Designing a minibinder against Rotaria apolipoprotein D

The target is apolipoprotein D from Rotaria: MSLTTIAILLSLYFVGTSFAAKCPTIVTQANVDVEQYTGLWYEIFRKDNQFQSGGQCTNATYTLKPDGTVGVLNQAINSMGVYEKIEGYAVVKDPAVPGALEVNFGPNQKGSYNIMSTDYKEYSVVYSCIDIPNTNINIEFAWILSRRKTLPLATINKCNEILARLGVSSLGLSATPQNC

The starting binder has 71 residues: QSLSPQDEELQRLAQELQRAKQEYAAYLKDNPDAGDSEELRRLEEEIRRLQQELQAAYAKRFGFRIFHRNQ

Computed backbone of the complex, before any changes:
Amino acid sequence: MSLTTIAILLSLYFVGTSFAAKCPTIVTQANVDVEQYTGLWYEIFRKDNQFQSGGQCTNATYTLKPDGTVGVLNQAINSMGVYEKIEGYAVVKDPAVPGALEVNFGPNQKGSYNIMSTDYKEYSVVYSCIDIPNTNINIEFAWILSRRKTLPLATINKCNEILARLGVSSLGLSATPQNC
Amino acid sequence: QSLSPQDEELQRLAQELQRAKQEYAAYLKDNPDAGDSEELRRLEEEIRRLQQELQAAYAKRFGFRIFHRNQ
């Protein structure tokens, strides 16, 4: 095998370890209690994404409805200083996996909401992933949420470790301003 | 059926992002002591820019959004 052939194979090998990926199979926190998870959550960190670009004071309020679905109210101040909100709902599609929810904000606007870890009273680590049709690329979302507008450093470090174990890159994981 | 122009744009941006991520990984492998080099920052900015463009194209194609636009 010539040196040129070896170089081509090594080049293809590095491409073969490429960063093309479908969304991973997600293992959420076991036995999540959705009722305890309800209420107000402040976003303390987010993986950068265009859908929240420039957004600050981001929060979510979850309300358990009588029919068993979860009301969702997301609020933020956008890059122009304007308050924004969106309302939707979430459902637990598989009762055996209550930490994996599907969120719906309107026609053809469904997304996953995976509770990776929460103690209900302080923090939550949330992951979501979308496969882009007809491509080999996904869009990953990750959030560190808190019941308060701040989060102790030790808890932040725990949340970062949880994300790292999931293989979520720290590239573009940014603090969300909450001084509003 | 052929892909729509918006689907073709998503494929192009996805391919560009994949190439940028491969370049970033190759640089880190070839420069394990790089730390905080100008080239590392350039590569990270290119990935971020392409992610933003890809996500904007996704939103345009599928109407995906997390917040209402009030303006």
């Amino acid at each position: 095998m010539s040196l040129t052939t070896i170089a081509i194979l090594l080049s293809l090998y590095f491409v073969g370890t490429s960063f093309a990926a479908k969304c991973p199979t997600i293992v959420t926190q076991a036995n999540v209690d959705v009722e305890q998870y309800t209420g107000l959550w402040y976003e303390i960190f987010r993986k950068d994404n265009q859908f929240q670009s420039g957004g600050q004071c981001t929060n979510a309020t979850y309300t358990l409805k009588p029919d068993g679905t979860v009301g969702v109210l997301n609020q933020a101040i956008n890059s122009m200083g304007v308050y924004e909100k969106i309302e939707g709902y979430a459902v637990v599609k598989d009762p055996a996996v209550p930490g994996a929810l599907e969120v719906n904000f309107g026609p053809n606007q469904k997304g996953s909401y995976n509770i990776m870890s929460t103690d209900y009273k302080e923090y939550s680590v949330v992951y979501s992933c979308i496969d882009i049709p007809n491509t080999n690329i996904n869009i990953e979302f990750a959030w560190i949420l808190s019941r308060r507008k701040t989060l102790p450093l030790a808890t932040i470090n725990k949340c970062n470790e949880i994300l790292a174990r999931l293989g979520v890159s720290s590239l573009g994981l940014s603090a969300t301003p909450q001084n509003c | 059926q052929s892909l729509s122009p918006q689907d073709e744009e998503l494929q192009r941006l996805a391919q560009e992002l994949q190439r940028a991520k491969q370049e970033y990984a190759a640089y880190l492998k070839d420069n394990p002591d790089a730390g905080d080099s100008e080239e590392l920052r350039r590569l990270e900015e290119e990935i971020r820019r392409l992610q933003q463009e890809l996500q904007a194209a996704y939103a345009k194609r599928f109407g995906f959004r997390i917040f209402h636009r009030n303006q």

The site is largely hydrophobic. The binder's first helix lies against target F19 and the target loop from I132 to I137. Its second helix meets target F51, I130, I132, I139 and L171, and its tail loop runs past target F51.

Every structure here is computed, and each mutation's effect is judged from a prediction of the interface, with nothing measured. The reference is the best design so far, and residues belong to the binder unless marked as the target's.

1. Problem: R65, in the tail, only grazes target F51 and Q109. What does R65->P do? Solution: It is predicted to be neutral, and the reference stays. The pose shifts and proline settles against target F51, I130 and F141. F64 gains a backbone hydrogen bond with target N108 but leaves target I130, so gains and losses may cancel.

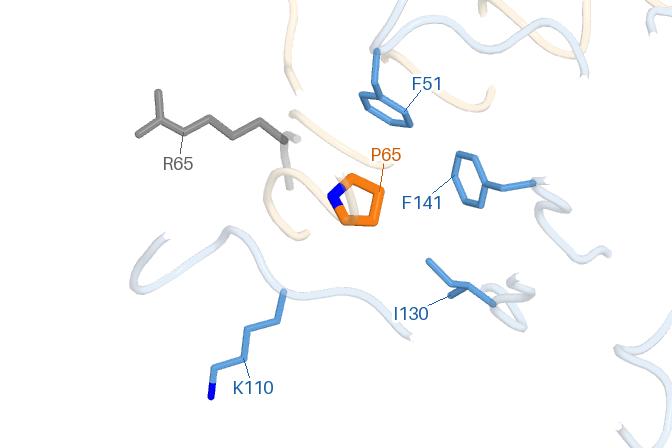
R65->P near target F51, I130 and F141, with the old binder laid onto the new pose, the old side chain gray, the new one orange and target residues blue. Throughout, dashed lines are the polar contacts of just the one model drawn; the text counts only contacts that most of the models share.

2. Problem: Next in the tail, I66 rests on target F51. How does I66->P fare? Solution: The mutant comes out ahead in the prediction and becomes the reference. Proline keeps that contact, and in the shifted pose F67 lies against target F141 and W143. Proline restricts the backbone, which may hold the tail in a suitable shape.

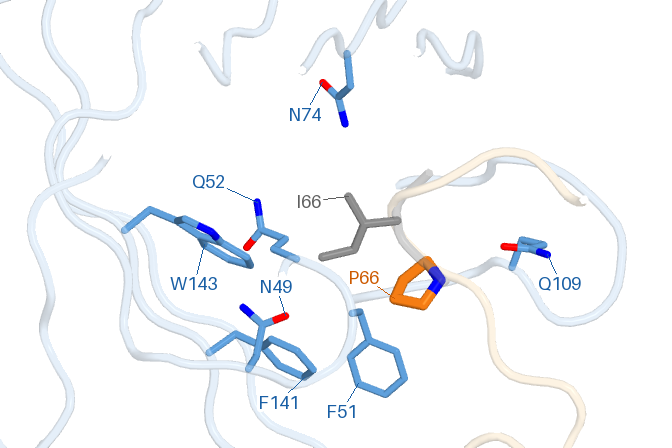
I66->P among target F51, Q52, F141 and W143.

3. Problem: F62, at the end of the second helix, leans on target P133. What follows from F62->G? Solution: The mutant scores far below the reference. Glycine merely brushes target N108, and the pose shifts. Despite new contacts elsewhere, losing the ring probably costs both packing and helix stability.

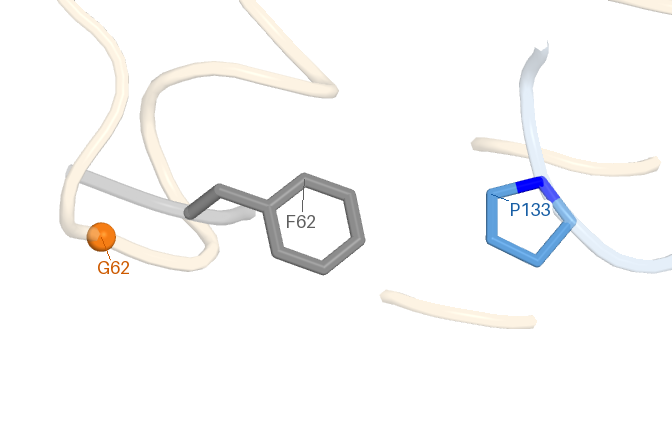
F62->G beside target P133.

4. Problem: Given the same contact with target P133, what about F62->Y? Solution: This is predicted to be tolerated, without displacing the reference. Tyrosine still covers target P133, suggesting that either aromatic ring serves. R69 gains a salt bridge to target E84 and a hydrogen bond to the backbone of target F51, with no evident benefit.

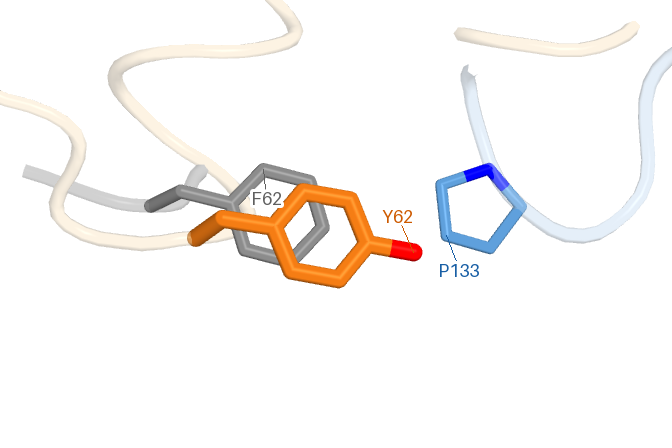
F62->Y beside target P133.

5. Problem: Y58, in the second helix, sits against target I130, I132 and I139. What happens with Y58->V? Solution: It is predicted to be severely damaging. No reliable pose emerges, so new contacts cannot be read. Valine is hydrophobic, but probably too short to span these isoleucines.

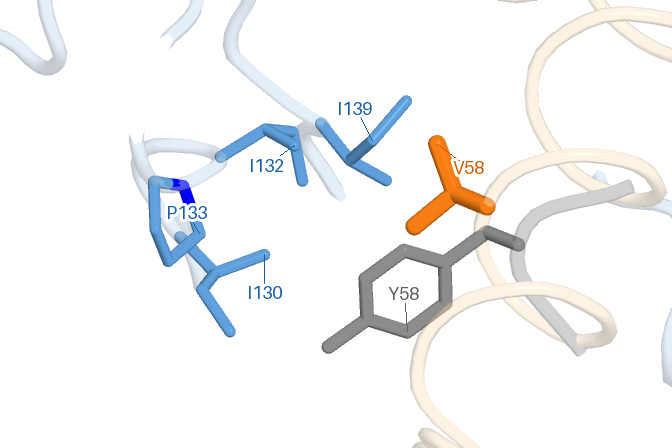
Y58->V with target I130, I132, P133 and I139.

6. Problem: L10, in the first helix, touches target I132, while F67 in the tail meets target F141 and W143. What do L10->H and F67->I do together? Solution: The mutant comes out far behind in the prediction. It adopts a different pose, in which neither new residue holds a consistent contact. Lost hydrophobic packing at either position could be responsible.

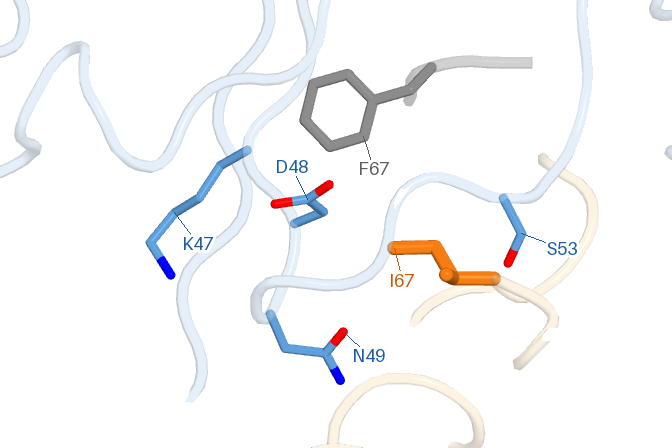
F67->I near target K47, D48, N49 and S53, with the old binder laid onto the new pose.

7. Problem: R65 now lies against target Q109 and hydrogen-bonds to it through its own backbone. What is the effect of R65->Q? Solution: The mutant scores about level with the reference, which stands. The backbone bond survives, and G63 adds another to target Q109. A bond made by the main chain plausibly has little need of arginine.

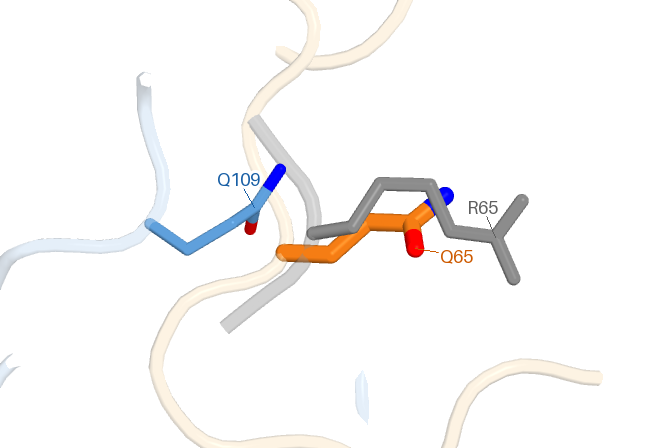
R65->Q beside target Q109.

8. Problem: Q18, in the first helix, contacts target F19 and A20, and F67 contacts target F141 and W143. How do Q18->E and F67->Q fare? Solution: The pair is predicted to be deleterious. E18 keeps the old contacts, whereas Q67 finds no stable partner. The missing ring is the likelier cause, though the added charge cannot be excluded.

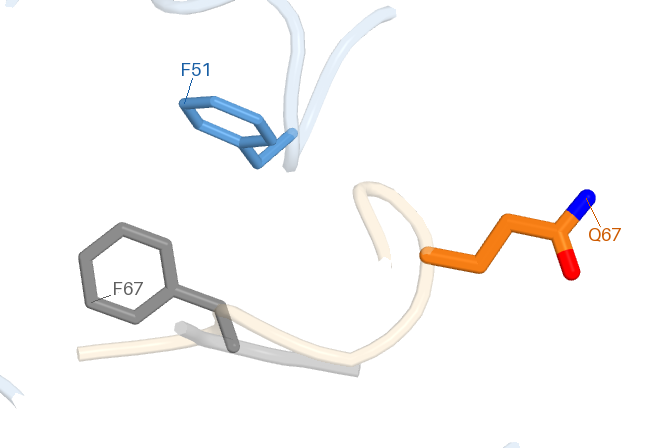
F67->Q near target F51, with the old binder laid onto the new pose.

9. Problem: F64, in the tail, nestles against target F51 and I130. What does F64->W bring? Solution: The prediction is essentially unchanged, so F64 stays. Tryptophan retains both contacts, reaches target F141 and hydrogen-bonds to the backbone of target K110, while the nearby binder backbone bonds to target N108. There seems to be room for a larger ring, but extra contacts need not make a better design.

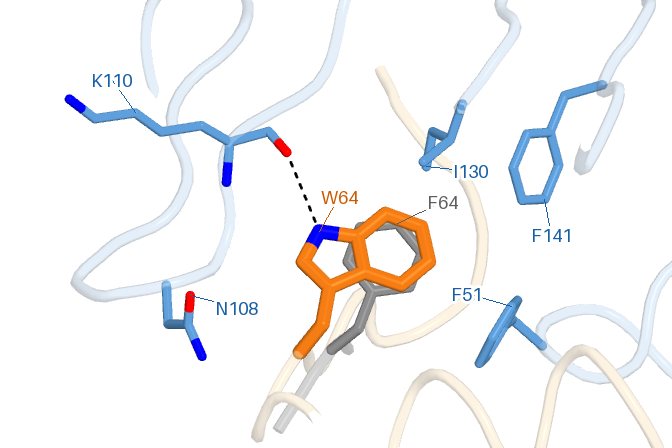
F64->W among target F51, N108, K110, I130 and F141.

10. Problem: Y58 spans target I130, I132 and I139. What comes of Y58->Q? Solution: The mutant scores far below the reference and cannot be placed with confidence. With both valine and polar glutamine faring badly, this patch appears to want a broad aromatic surface.

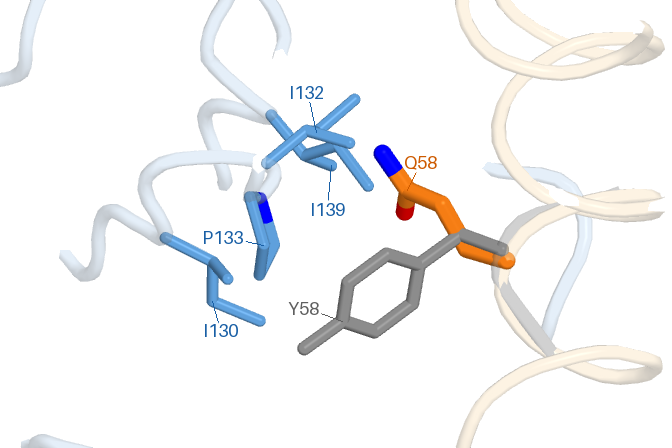
Y58->Q near target I130, I132, P133 and I139, with the mutant laid onto the earlier pose.

11. Problem: K21, in the first helix, lies along target F19, and F64 touches target F51 and I130. What do K21->Q and F64->P do? Solution: Together they are predicted to be strongly deleterious, leaving no dependable pose. Proline removes an aromatic ring and constrains the tail, but losing lysine may matter too.

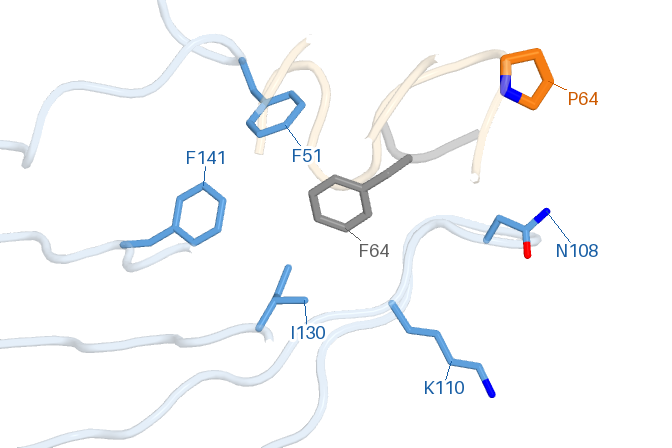
F64->P near target F51, I130 and F141, with the mutant laid onto the earlier pose.

12. Problem: Q22, in the first helix, also touches target F19. What about Q22->A? Solution: It is predicted to be neutral and is not carried forward. Alanine still reaches target F19, so the amide seems dispensable.

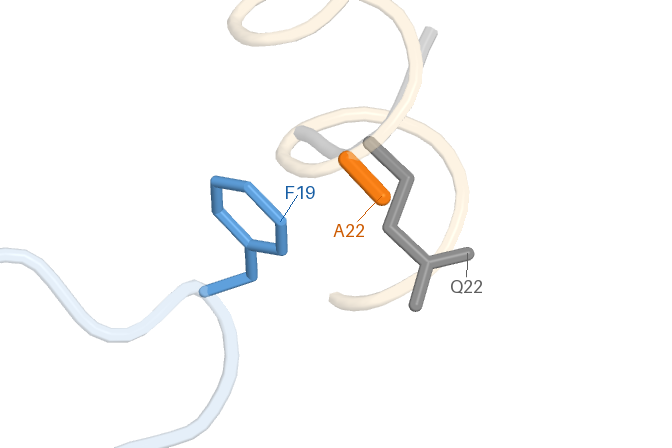
Q22->A beside target F19.

13. Problem: R48, in the second helix, forms a salt bridge with target D48, and H68 in the tail skims target F51 and I86. What follows from R48->L with H68->S? Solution: The mutant scores above the reference and replaces it. In a shifted pose, leucine meets target L171, the S68 backbone hydrogen-bonds to target Q109, and L54 reaches target I137. Hydrophobic packing may outweigh an exposed salt bridge, or the smaller serine may let the tail settle; neither mutation can be credited alone.

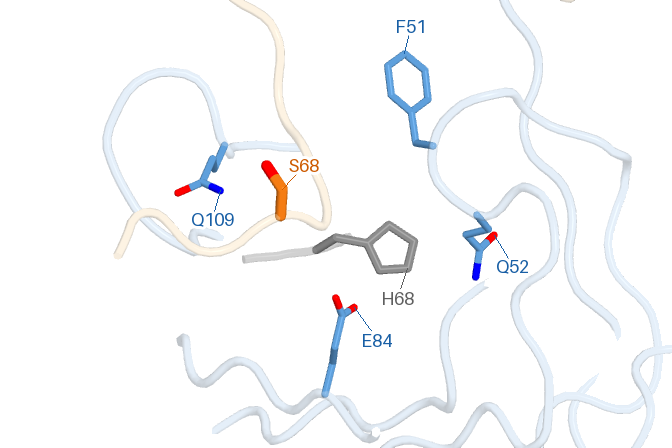
H68->S among target F51, Q52, E84 and Q109.

14. Problem: K21 rests on target F19, while R65 touches target Q109 and uses its backbone to bond with target N108 and Q109. How do K21->Q and R65->P fare? Solution: They come out far behind in the prediction. Q21 scarcely reaches target F19, and P65 moves onto target F51 and F141. As the pose shifts, L54, F64 and P66 each lose packing. Proline cannot donate a backbone hydrogen bond, yet R65->P is neutral in mutant 1, so the cause may be its new surroundings, including P66, or K21->Q.

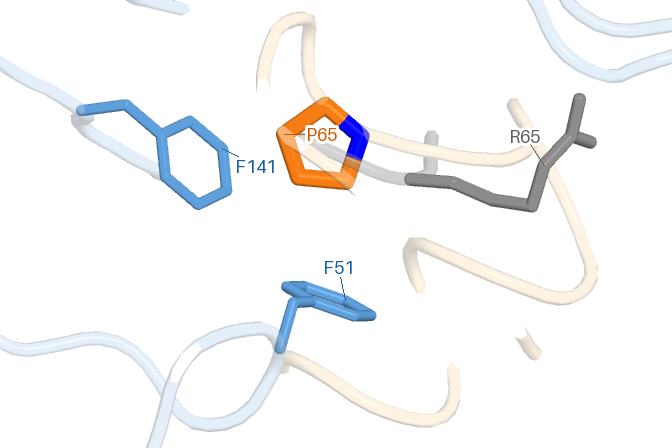
R65->P near target F51 and F141, with the old binder laid onto the new pose.

15. Problem: K21 contacts target F19, and F67 now lies against target F51, Q52 and W143. What results from K21->Q with F67->Q? Solution: The combination is predicted to be highly damaging. The pose shifts, with Q21 keeping target F19 and bonding to the backbone of target A20, while Q67 makes only glancing contacts. Lost aromatic packing is a plausible cause, although every mutant carrying K21->Q falls far behind.

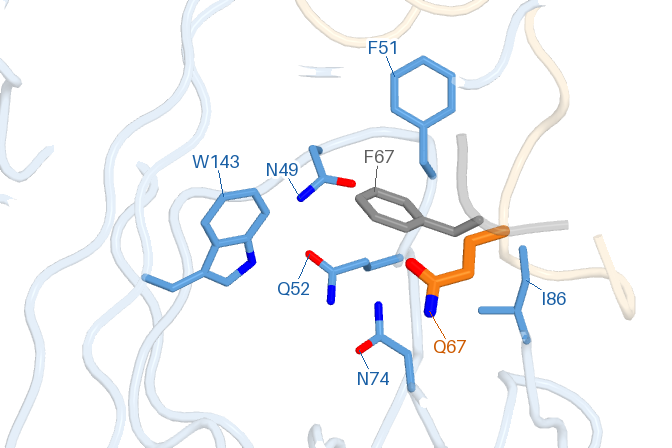
F67->Q among target F51, Q52, N74, I86 and W143.

The best design is mutant 13, which carries I66->P, R48->L and H68->S: QSLSPQDEELQRLAQELQRAKQEYAAYLKDNPDAGDSEELRRLEEEILRLQQELQAAYAKRFGFRPFSRNQ

It scores far above the starting binder, and its interface is predicted with confidence.

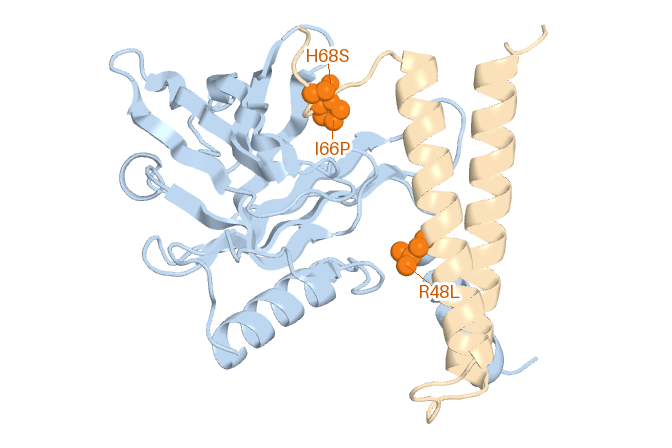
The final complex, with the target pale blue, the binder pale orange and side chains that differ from the start as orange spheres.

The predictions favor aromatic side chains on this target's hydrophobic patches. The clearest cases are Y58 against target I130, I132 and I139, and phenylalanine or tyrosine at binder position 62 against target P133. Phenylalanine or tryptophan suits position 64, and proline is favored at 66, both beside target F51. Paired mutations support, less directly, keeping F67 and K21 and adopting L48 together with S68.

Binder positions 22 and 65 are more forgiving, accepting alanine and glutamine respectively. The predictions argue against small or polar replacements for the rings at 58 and 62. They also suggest caution with replacing F67 or K21, and with proline at 64 or 65 once P66 is in place.